# Reading a minibinder interface on a CBS domain-containing protein

The target was a CBS domain-containing protein from Bacillales.

Target sequence: MAKTLKDIMSTDIVTVTLEEHIYGIALKMKEHDTGFIPVVEGRKLIGVVTDRDLVVRGYAEKHSGSTSVTEVMTKDIQTVTPDTTVDEAAKLMAKDQIRRLPVVENGELVGVVAIGDLAVRSSYEDEAGQALSEISENHATQNL

Starting binder sequence: GPDDNVAAWVEPVRDSDGNEVFAVYARDADGVIHTFREFPRPYPPDYAAETDEPAFLPLKEDAEVVADLVLRMLRD

A model of the two together, with the target as the first chain:
Amino acid sequence: MAKTLKDIMSTDIVTVTLEEHIYGIALKMKEHDTGFIPVVEGRKLIGVVTDRDLVVRGYAEKHSGSTSVTEVMTKDIQTVTPDTTVDEAAKLMAKDQIRRLPVVENGELVGVVAIGDLAVRSSYEDEAGQALSEISENHATQNL
Amino acid sequence: GPDDNVAAWVEPVRDSDGNEVFAVYARDADGVIHTFREFPRPYPPDYAAETDEPAFLPLKEDAEVVADLVLRMLRD
């Protein structure tokens, strides 16, 4: 059977709410060693914010650390389900030039998968290897 | 390894009005030094082409956050 995201996704998910500001998000990224934080209301996924978003959409646009997450987050989010296969996820990441996907089940955020997780766990799968190579050549292009 | 060569840091500078402001620099794995606007990839060419000068941040606290974020992206 093909491997699915349920077996490899991260379920200990660091999230923020719409009340958060970019300084607080940056501190959480540092504390939890992550560059990708879903924005949630309860368990419902509202958006995502990355370390690149904080720099490029936030500080580089002369926003301060007190700027609301809504100014920097992405609302039009590509998501997958726990039953999505590793190959399907890798193809999607390669196609859309993204390094992380929220995993949603029944309208609720249940996990996050990163491209590196696919490459390590998919020694047989060509698509994960090709996606990682394409992302690495482009040096961390993050198109959420 | 190559990640040992990367760095990001804050430098206090004076703007043209004499105010203390803060520049953020990054050194990539090849040893090349960039400003923080240049490093994470230039915005559309006209954004990066307006000036070659580093973007200055008025608060040291914000500059320190940016340096941390940039360093994270360099190691990613």

All structures and binding effects here are model predictions, and experiments might show something different.

## Helix 2 and the loop before it

The first mutant combined E61D and L69F, and its predicted binding was far worse than that of the starting design, which remained the template (the best design so far, on which each mutant was built). Both positions lay in the binder's helix 2. Binder E61 had rested against target Y23, while binder L69 had fitted among target A26, D51, L54 and V55. The mutant could not be placed reliably on the target. A rigid phenyl ring may have been too large for the leucine's site, although the shorter acid at position 61 could also have contributed.

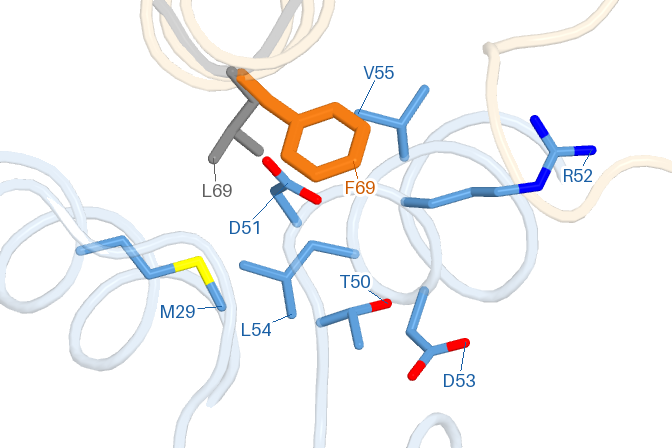
L69F laid onto the earlier pose, with the old side chain gray, the new one orange and target residues, including D51, L54 and V55, blue. These views use one predicted model apiece and draw its polar contacts as dashes; the description keeps to bonds found in a majority of the models.

Once V65L was introduced, the binder was predicted to hold the target more loosely, so the template kept its valine. That helix 2 residue sat against target Y23, A26 and Y59, whereas the leucine mutant yielded no trustworthy pose. Leucine is also hydrophobic but reaches farther from the backbone, which suggests that there was little spare room between the target's tyrosines.

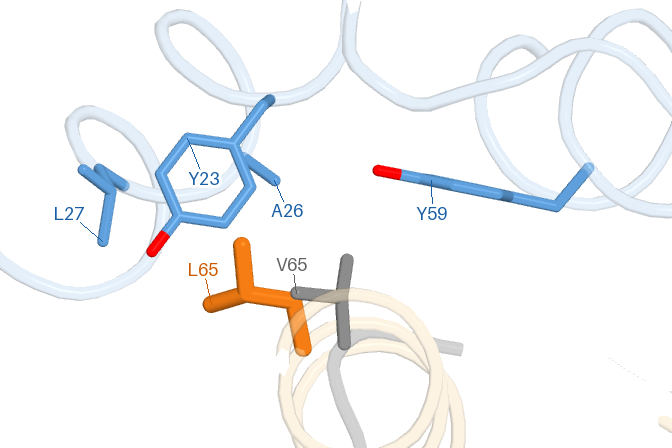
V65L beside target Y23, A26, L27 and Y59.

P54D seemed to help predicted binding greatly, and this mutant became the template. The proline, in the loop before helix 2, had made no lasting contact with the target; the aspartate formed a backbone hydrogen bond to target K62. Elsewhere, binder P42 gained a backbone hydrogen bond to target R52, binder P44 and Y47 met target V56, and binder E61 left target Y23. Proline restricts the backbone and lacks an amide hydrogen, so removing it may have let the loop settle against the target.

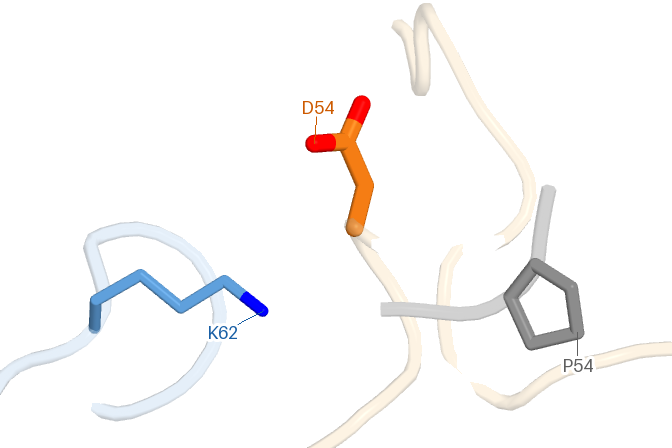
P54D near target K62, with the old binder laid onto the new pose.

## Helix 1 and the connecting loop

P40V with P44N was a large gain for predicted binding, and both mutations joined P54D in the template. In helix 1, binder P40 had touched target R52 and V56, while the valine lay against target A60. In the loop, binder position 44 traded contact with target V56 for a hydrogen bond to target E61.

Neighbouring residues rearranged too. Binder Y43 now covered target R52 and V56, and binder E61 returned to target Y23, although binder R37, P42 and Y47 gave up contacts. Replacing the prolines plausibly let this segment seat itself better, but neither mutation can be credited alone.

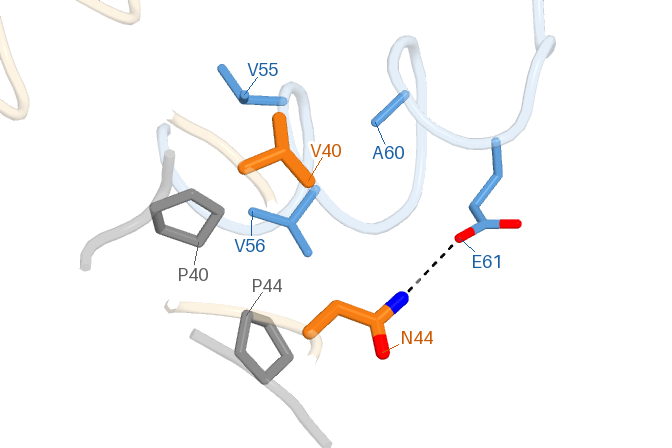
P40V and P44N near target V55, V56, A60 and E61, with the old binder laid onto the new pose.

With L57M and R75N, the modelled binder appeared to bind far less tightly, and the pair was dropped. Binder loop residue L57 had only grazed target Y59, whereas the methionine lay against target Y23. Position 75 in helix 2 had no stable contact in either form. The pose shifted, separating binder V40 from target A60 and binder Y43 from target R52 and V56. The new contacts apparently did not repay those losses.

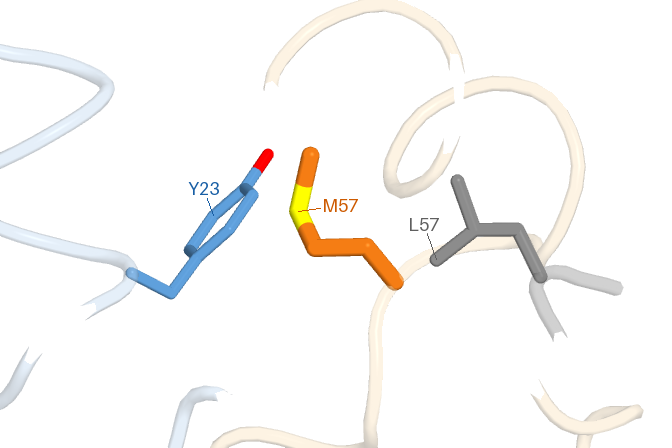
L57M beside target Y23, with the old binder laid onto the new pose.

## Helix 2 and the C-terminus

Predicted binding after V66Y was far worse than that of the template, which stayed unchanged. Binder V66, in helix 2, had leaned on the ring of target Y59. No dependable pose emerged for the mutant, so its contacts are unknown, but a bulky tyrosine probably could not fit where a compact valine had.

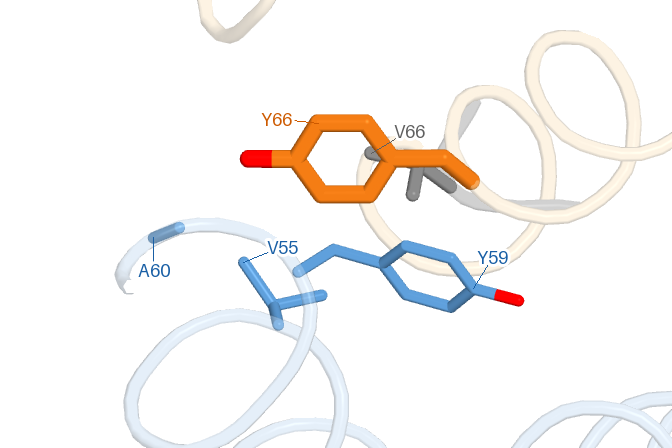
V66Y with target V55, Y59 and A60.

Once D76A was made, the binder was expected to bind about as before, and the template kept D76. This last residue of the binder had formed a salt bridge with target R99, while alanine found no steady partner. Chain ends are often mobile and surrounded by water, which may explain why the charge pair was worth so little.

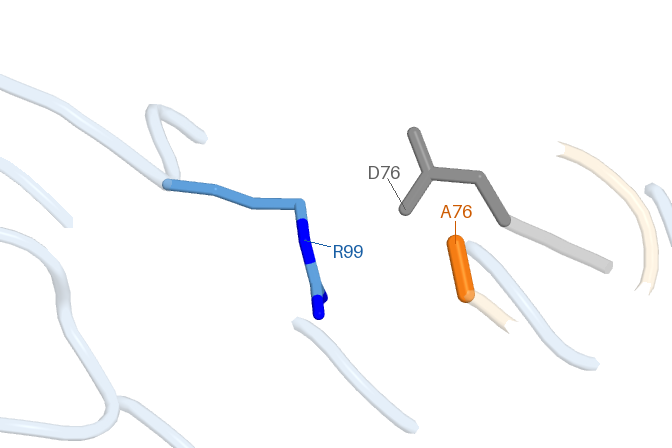
D76A near target R99.

M73R seemed to hurt binding in the prediction and was not kept. Binder M73, late in helix 2, had nestled against target D51, R52 and V55. Arginine made a salt bridge with target D51, but it lost target V55 and brought its positive charge close to target R52. Farther along the helix, packing was lost between binder V65 and target A26 and between binder D68 and target K30. Repulsion and a poorer fit probably outweighed the new bridge.

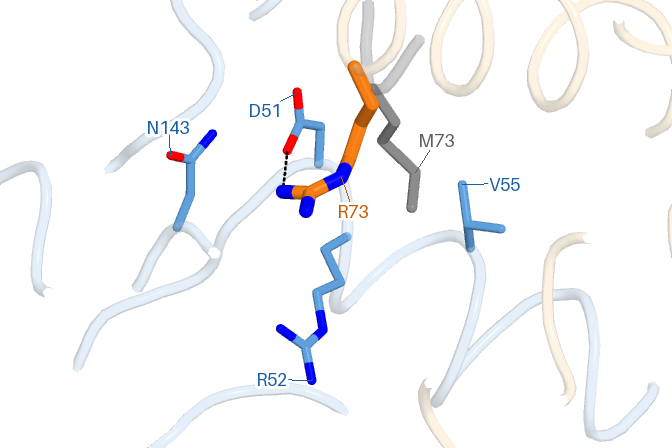
M73R among target D51, R52, V55 and N143.

V66M with R75L was a large loss for computed binding, leaving the template as it was. Methionine at binder position 66 still touched target Y59, and position 75 still had no regular partner. Binder L57 and D62 even gained interactions with target Y59. The contacts do not explain this result, and the effects of the two mutations cannot be separated.

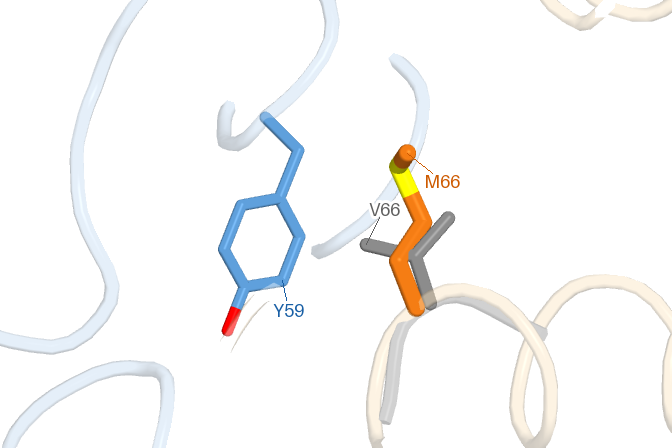
V66M beside target Y59.

With M73Y and R75I, the binder was predicted to bind less tightly, and neither mutation was carried forward. The tyrosine kept the methionine's contacts with target D51 and R52 but not V55, while binder position 75 remained unengaged. As with M73R, binder V65 and D68 lost their packing against target A26 and K30, respectively. Seeing this with an uncharged residue suggests that shape mattered at position 73, although R75I may have played a part.

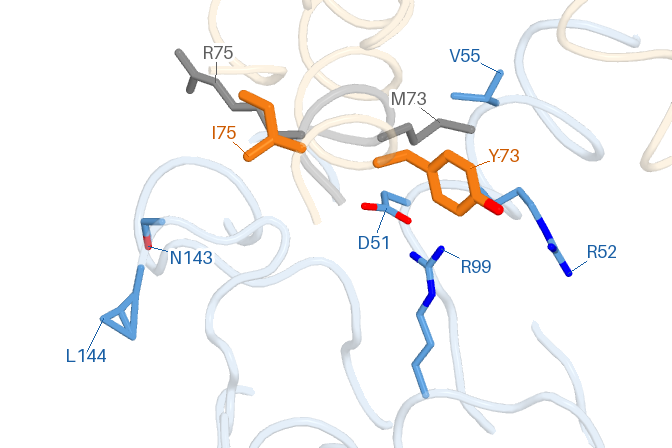
M73Y and R75I with target residues including D51, R52, V55 and R99.

## The loop and both helices

Computed binding after D54N and D76T was on par with that of the template, which was retained. Asparagine in the binder's loop preserved the backbone hydrogen bond to target K62. The terminal threonine gave up the salt bridge to target R99 and only brushed target N143. The earlier benefit of P54D therefore probably owed more to the backbone than to the negative charge.

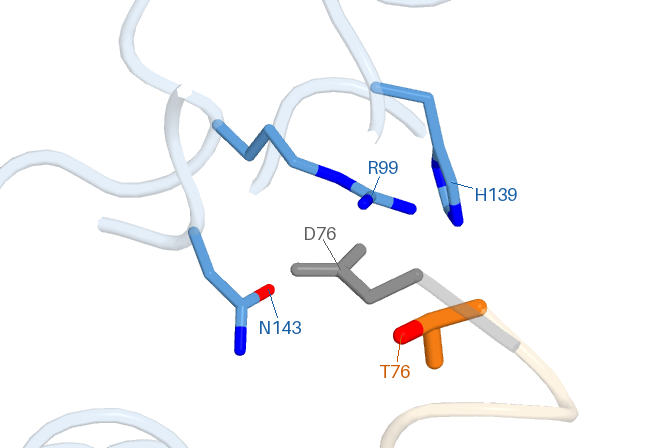
D76T near target R99, H139 and N143.

Once Y47I and V65Y were in place, the binder was predicted to bind far more loosely, and both were discarded. Binder loop position 47 touched target A60 with either side chain. At binder position 65, tyrosine kept target A26 and reached L54, but lost the valine's contacts with target Y23 and Y59. Nearby binder residues E61, D62 and D68 also lost interactions. Together with V65L, this points to crowding at position 65, though Y47I was never tested alone.

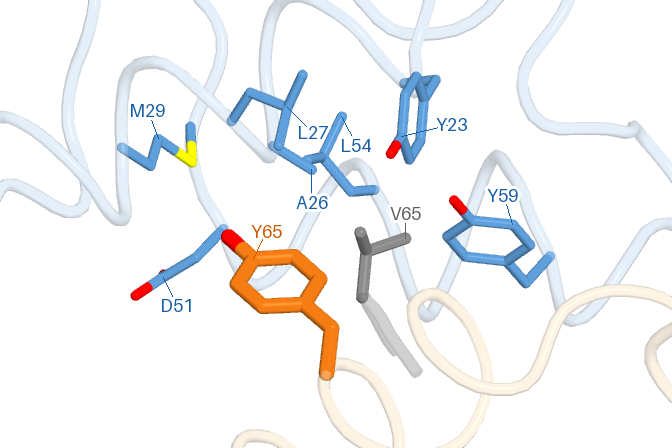
V65Y among target residues including Y23, A26, L54 and Y59.

A55D with M73W seemed to hurt modelled binding badly, so the template stood. Binder loop position 55 only skimmed target K62 before and after. Tryptophan at position 73 kept target R52 and V55 but exchanged D51 for V56, which binder Y43 no longer touched. Binder V65 and D68 again lost packing against target A26 and K30. Every larger replacement for M73 thus came with the same disturbance, as if extra bulk unseated helix 2, although a cost from A55D cannot be excluded.

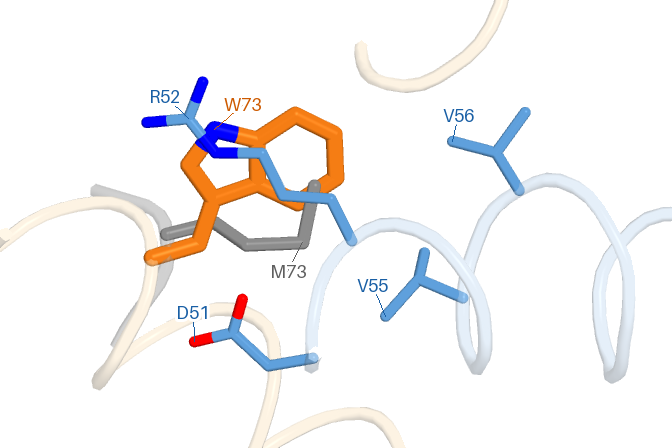
M73W with target D51, R52, V55 and V56.

L74A was roughly neutral for predicted binding and was not taken up. Neither leucine nor alanine at this helix 2 position made persistent contact with the target. Successive residues in a helix point about 100 degrees apart, which probably explains how a tolerant position could sit next to the sensitive M73.

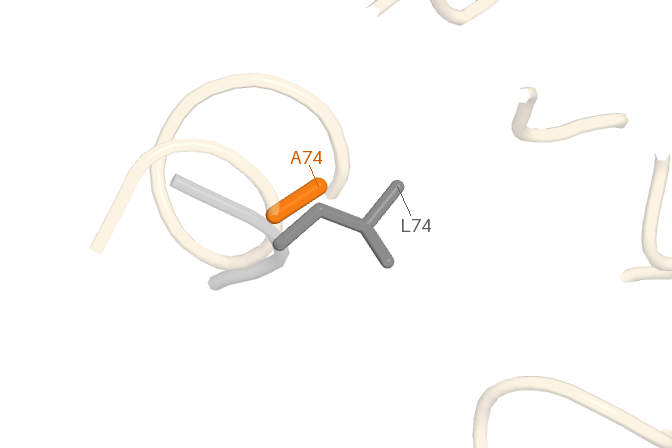
L74A, with no target residue close enough to be drawn.

With P42D and R72L, the modelled binder appeared to bind about as tightly, and the template did not change. In helix 1, the proline had lacked a steady contact, and the aspartate just reached target H139. In helix 2, leucine kept the arginine's contacts with target T34 and D51 but lost target D33, salt bridge included. That bridge looked dispensable, though new hydrogen bonds from binder Y43, Y47 and F56 may have masked a cost.

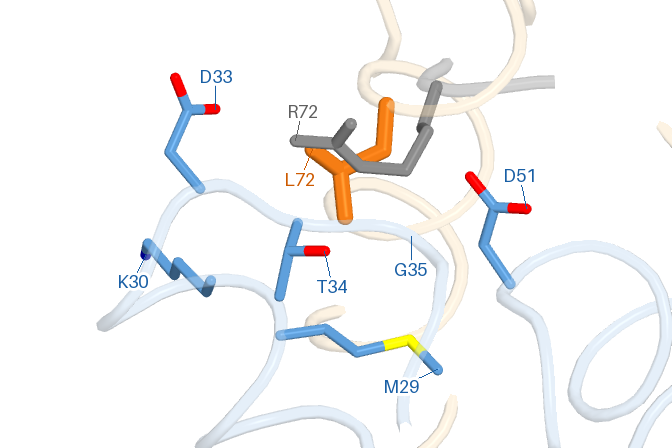
R72L near target residues including D33, T34 and D51.

Predicted binding after Y43R and L69Y was far worse than that of the template, and the mutant was set aside. Binder Y43 in helix 1 had covered target R52 and V56; arginine touched target R57 and made a backbone hydrogen bond to target E61, but placed its charge near the positive target R52 and R57. Tyrosine at binder position 69 lost target A26 and L54 while gaining R52, and the whole pose moved. Repulsion and crowding are both plausible causes, and the latter would also fit the mutant containing L69F.

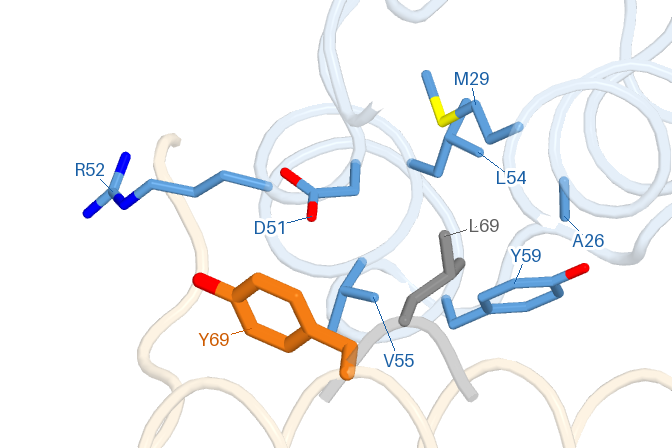
L69Y among target residues including A26, D51, R52, L54 and V55.

## Around target Y59 and A60

Once V40A and V66I were introduced, the binder was expected to bind much more loosely, so the template kept both valines. Binder V40 had sat against target A60, which the shorter alanine scarcely reached. Isoleucine at binder position 66 still met target Y59. Weaker helix 1 packing is one possible cause, but every mutant that enlarged V66 also fared badly, so either mutation could have been responsible.

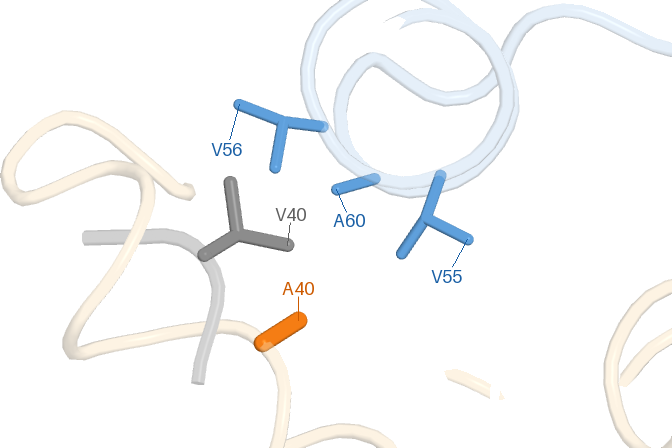
V40A beside target V55, V56 and A60.

D62L seemed to hurt predicted binding severely and was not retained. In helix 2, binder D62 had lain against target Y59 and hydrogen-bonded to the backbone of target G65. Leucine, whose side chain cannot make that bond, met target Y23 instead. The binder changed position, and its V40 and Y43 lost their contacts with target A60, R52 and V56. Because hydrogen bonds are directional, the aspartate may have helped keep the whole interface in register.

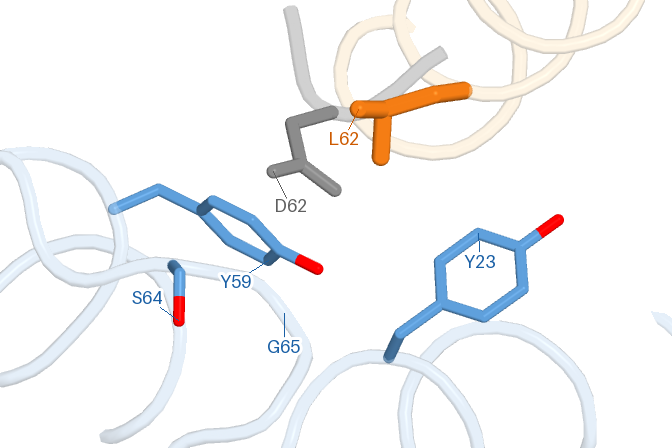
D62L with target Y23, Y59, S64 and G65.

## The whole interface

The best design overall carried P40V, P44N and P54D. It ranked far above the start in predicted binding, and its interface was modelled with confidence.

Final binder sequence: GPDDNVAAWVEPVRDSDGNEVFAVYARDADGVIHTFREFVRPYNPDYAAETDEDAFLPLKEDAEVVADLVLRMLRD

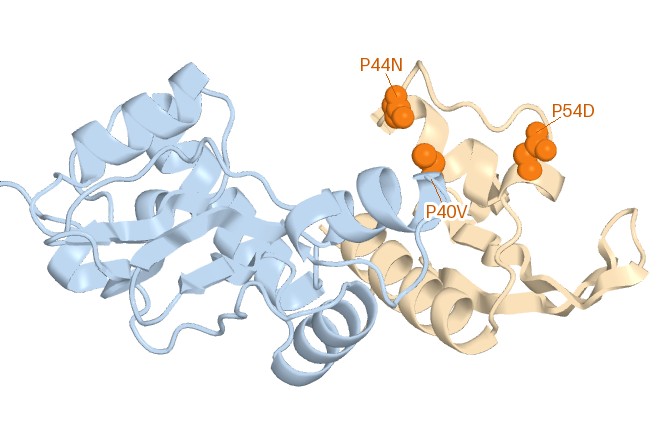
The final complex, with the target pale blue, the binder pale orange and the side chains that differ from the start as orange spheres.

The predictions favor a closely fitted, nonaromatic hydrophobic face on binder helix 2: V65 against target Y23, A26 and Y59; V66 against target Y59; L69 among target A26, D51, L54 and V55; and M73 against target D51, R52 and V55. Beside this face, they favor a short hydrogen-bond acceptor, binder D62, directed at the backbone of target G65.

In helix 1 and the loop, they favor replacing the prolines at binder positions 40, 44 and 54. The preferred arrangement had binder V40 on target A60, binder Y43 over target R52 and V56, and binder N44 bonded to target E61, with either aspartate or asparagine at position 54 making a backbone bond to target K62. The side chain of binder L74 and the salt bridges from binder R72 and D76 appeared to matter little.

The changes to avoid, on these predictions, are larger side chains at binder positions 65, 66, 69 and 73, positive charge near target R52, and a hydrophobic replacement for binder D62. The evidence is most direct at positions 62, 65, 66 and 73, where mutations were tested alone.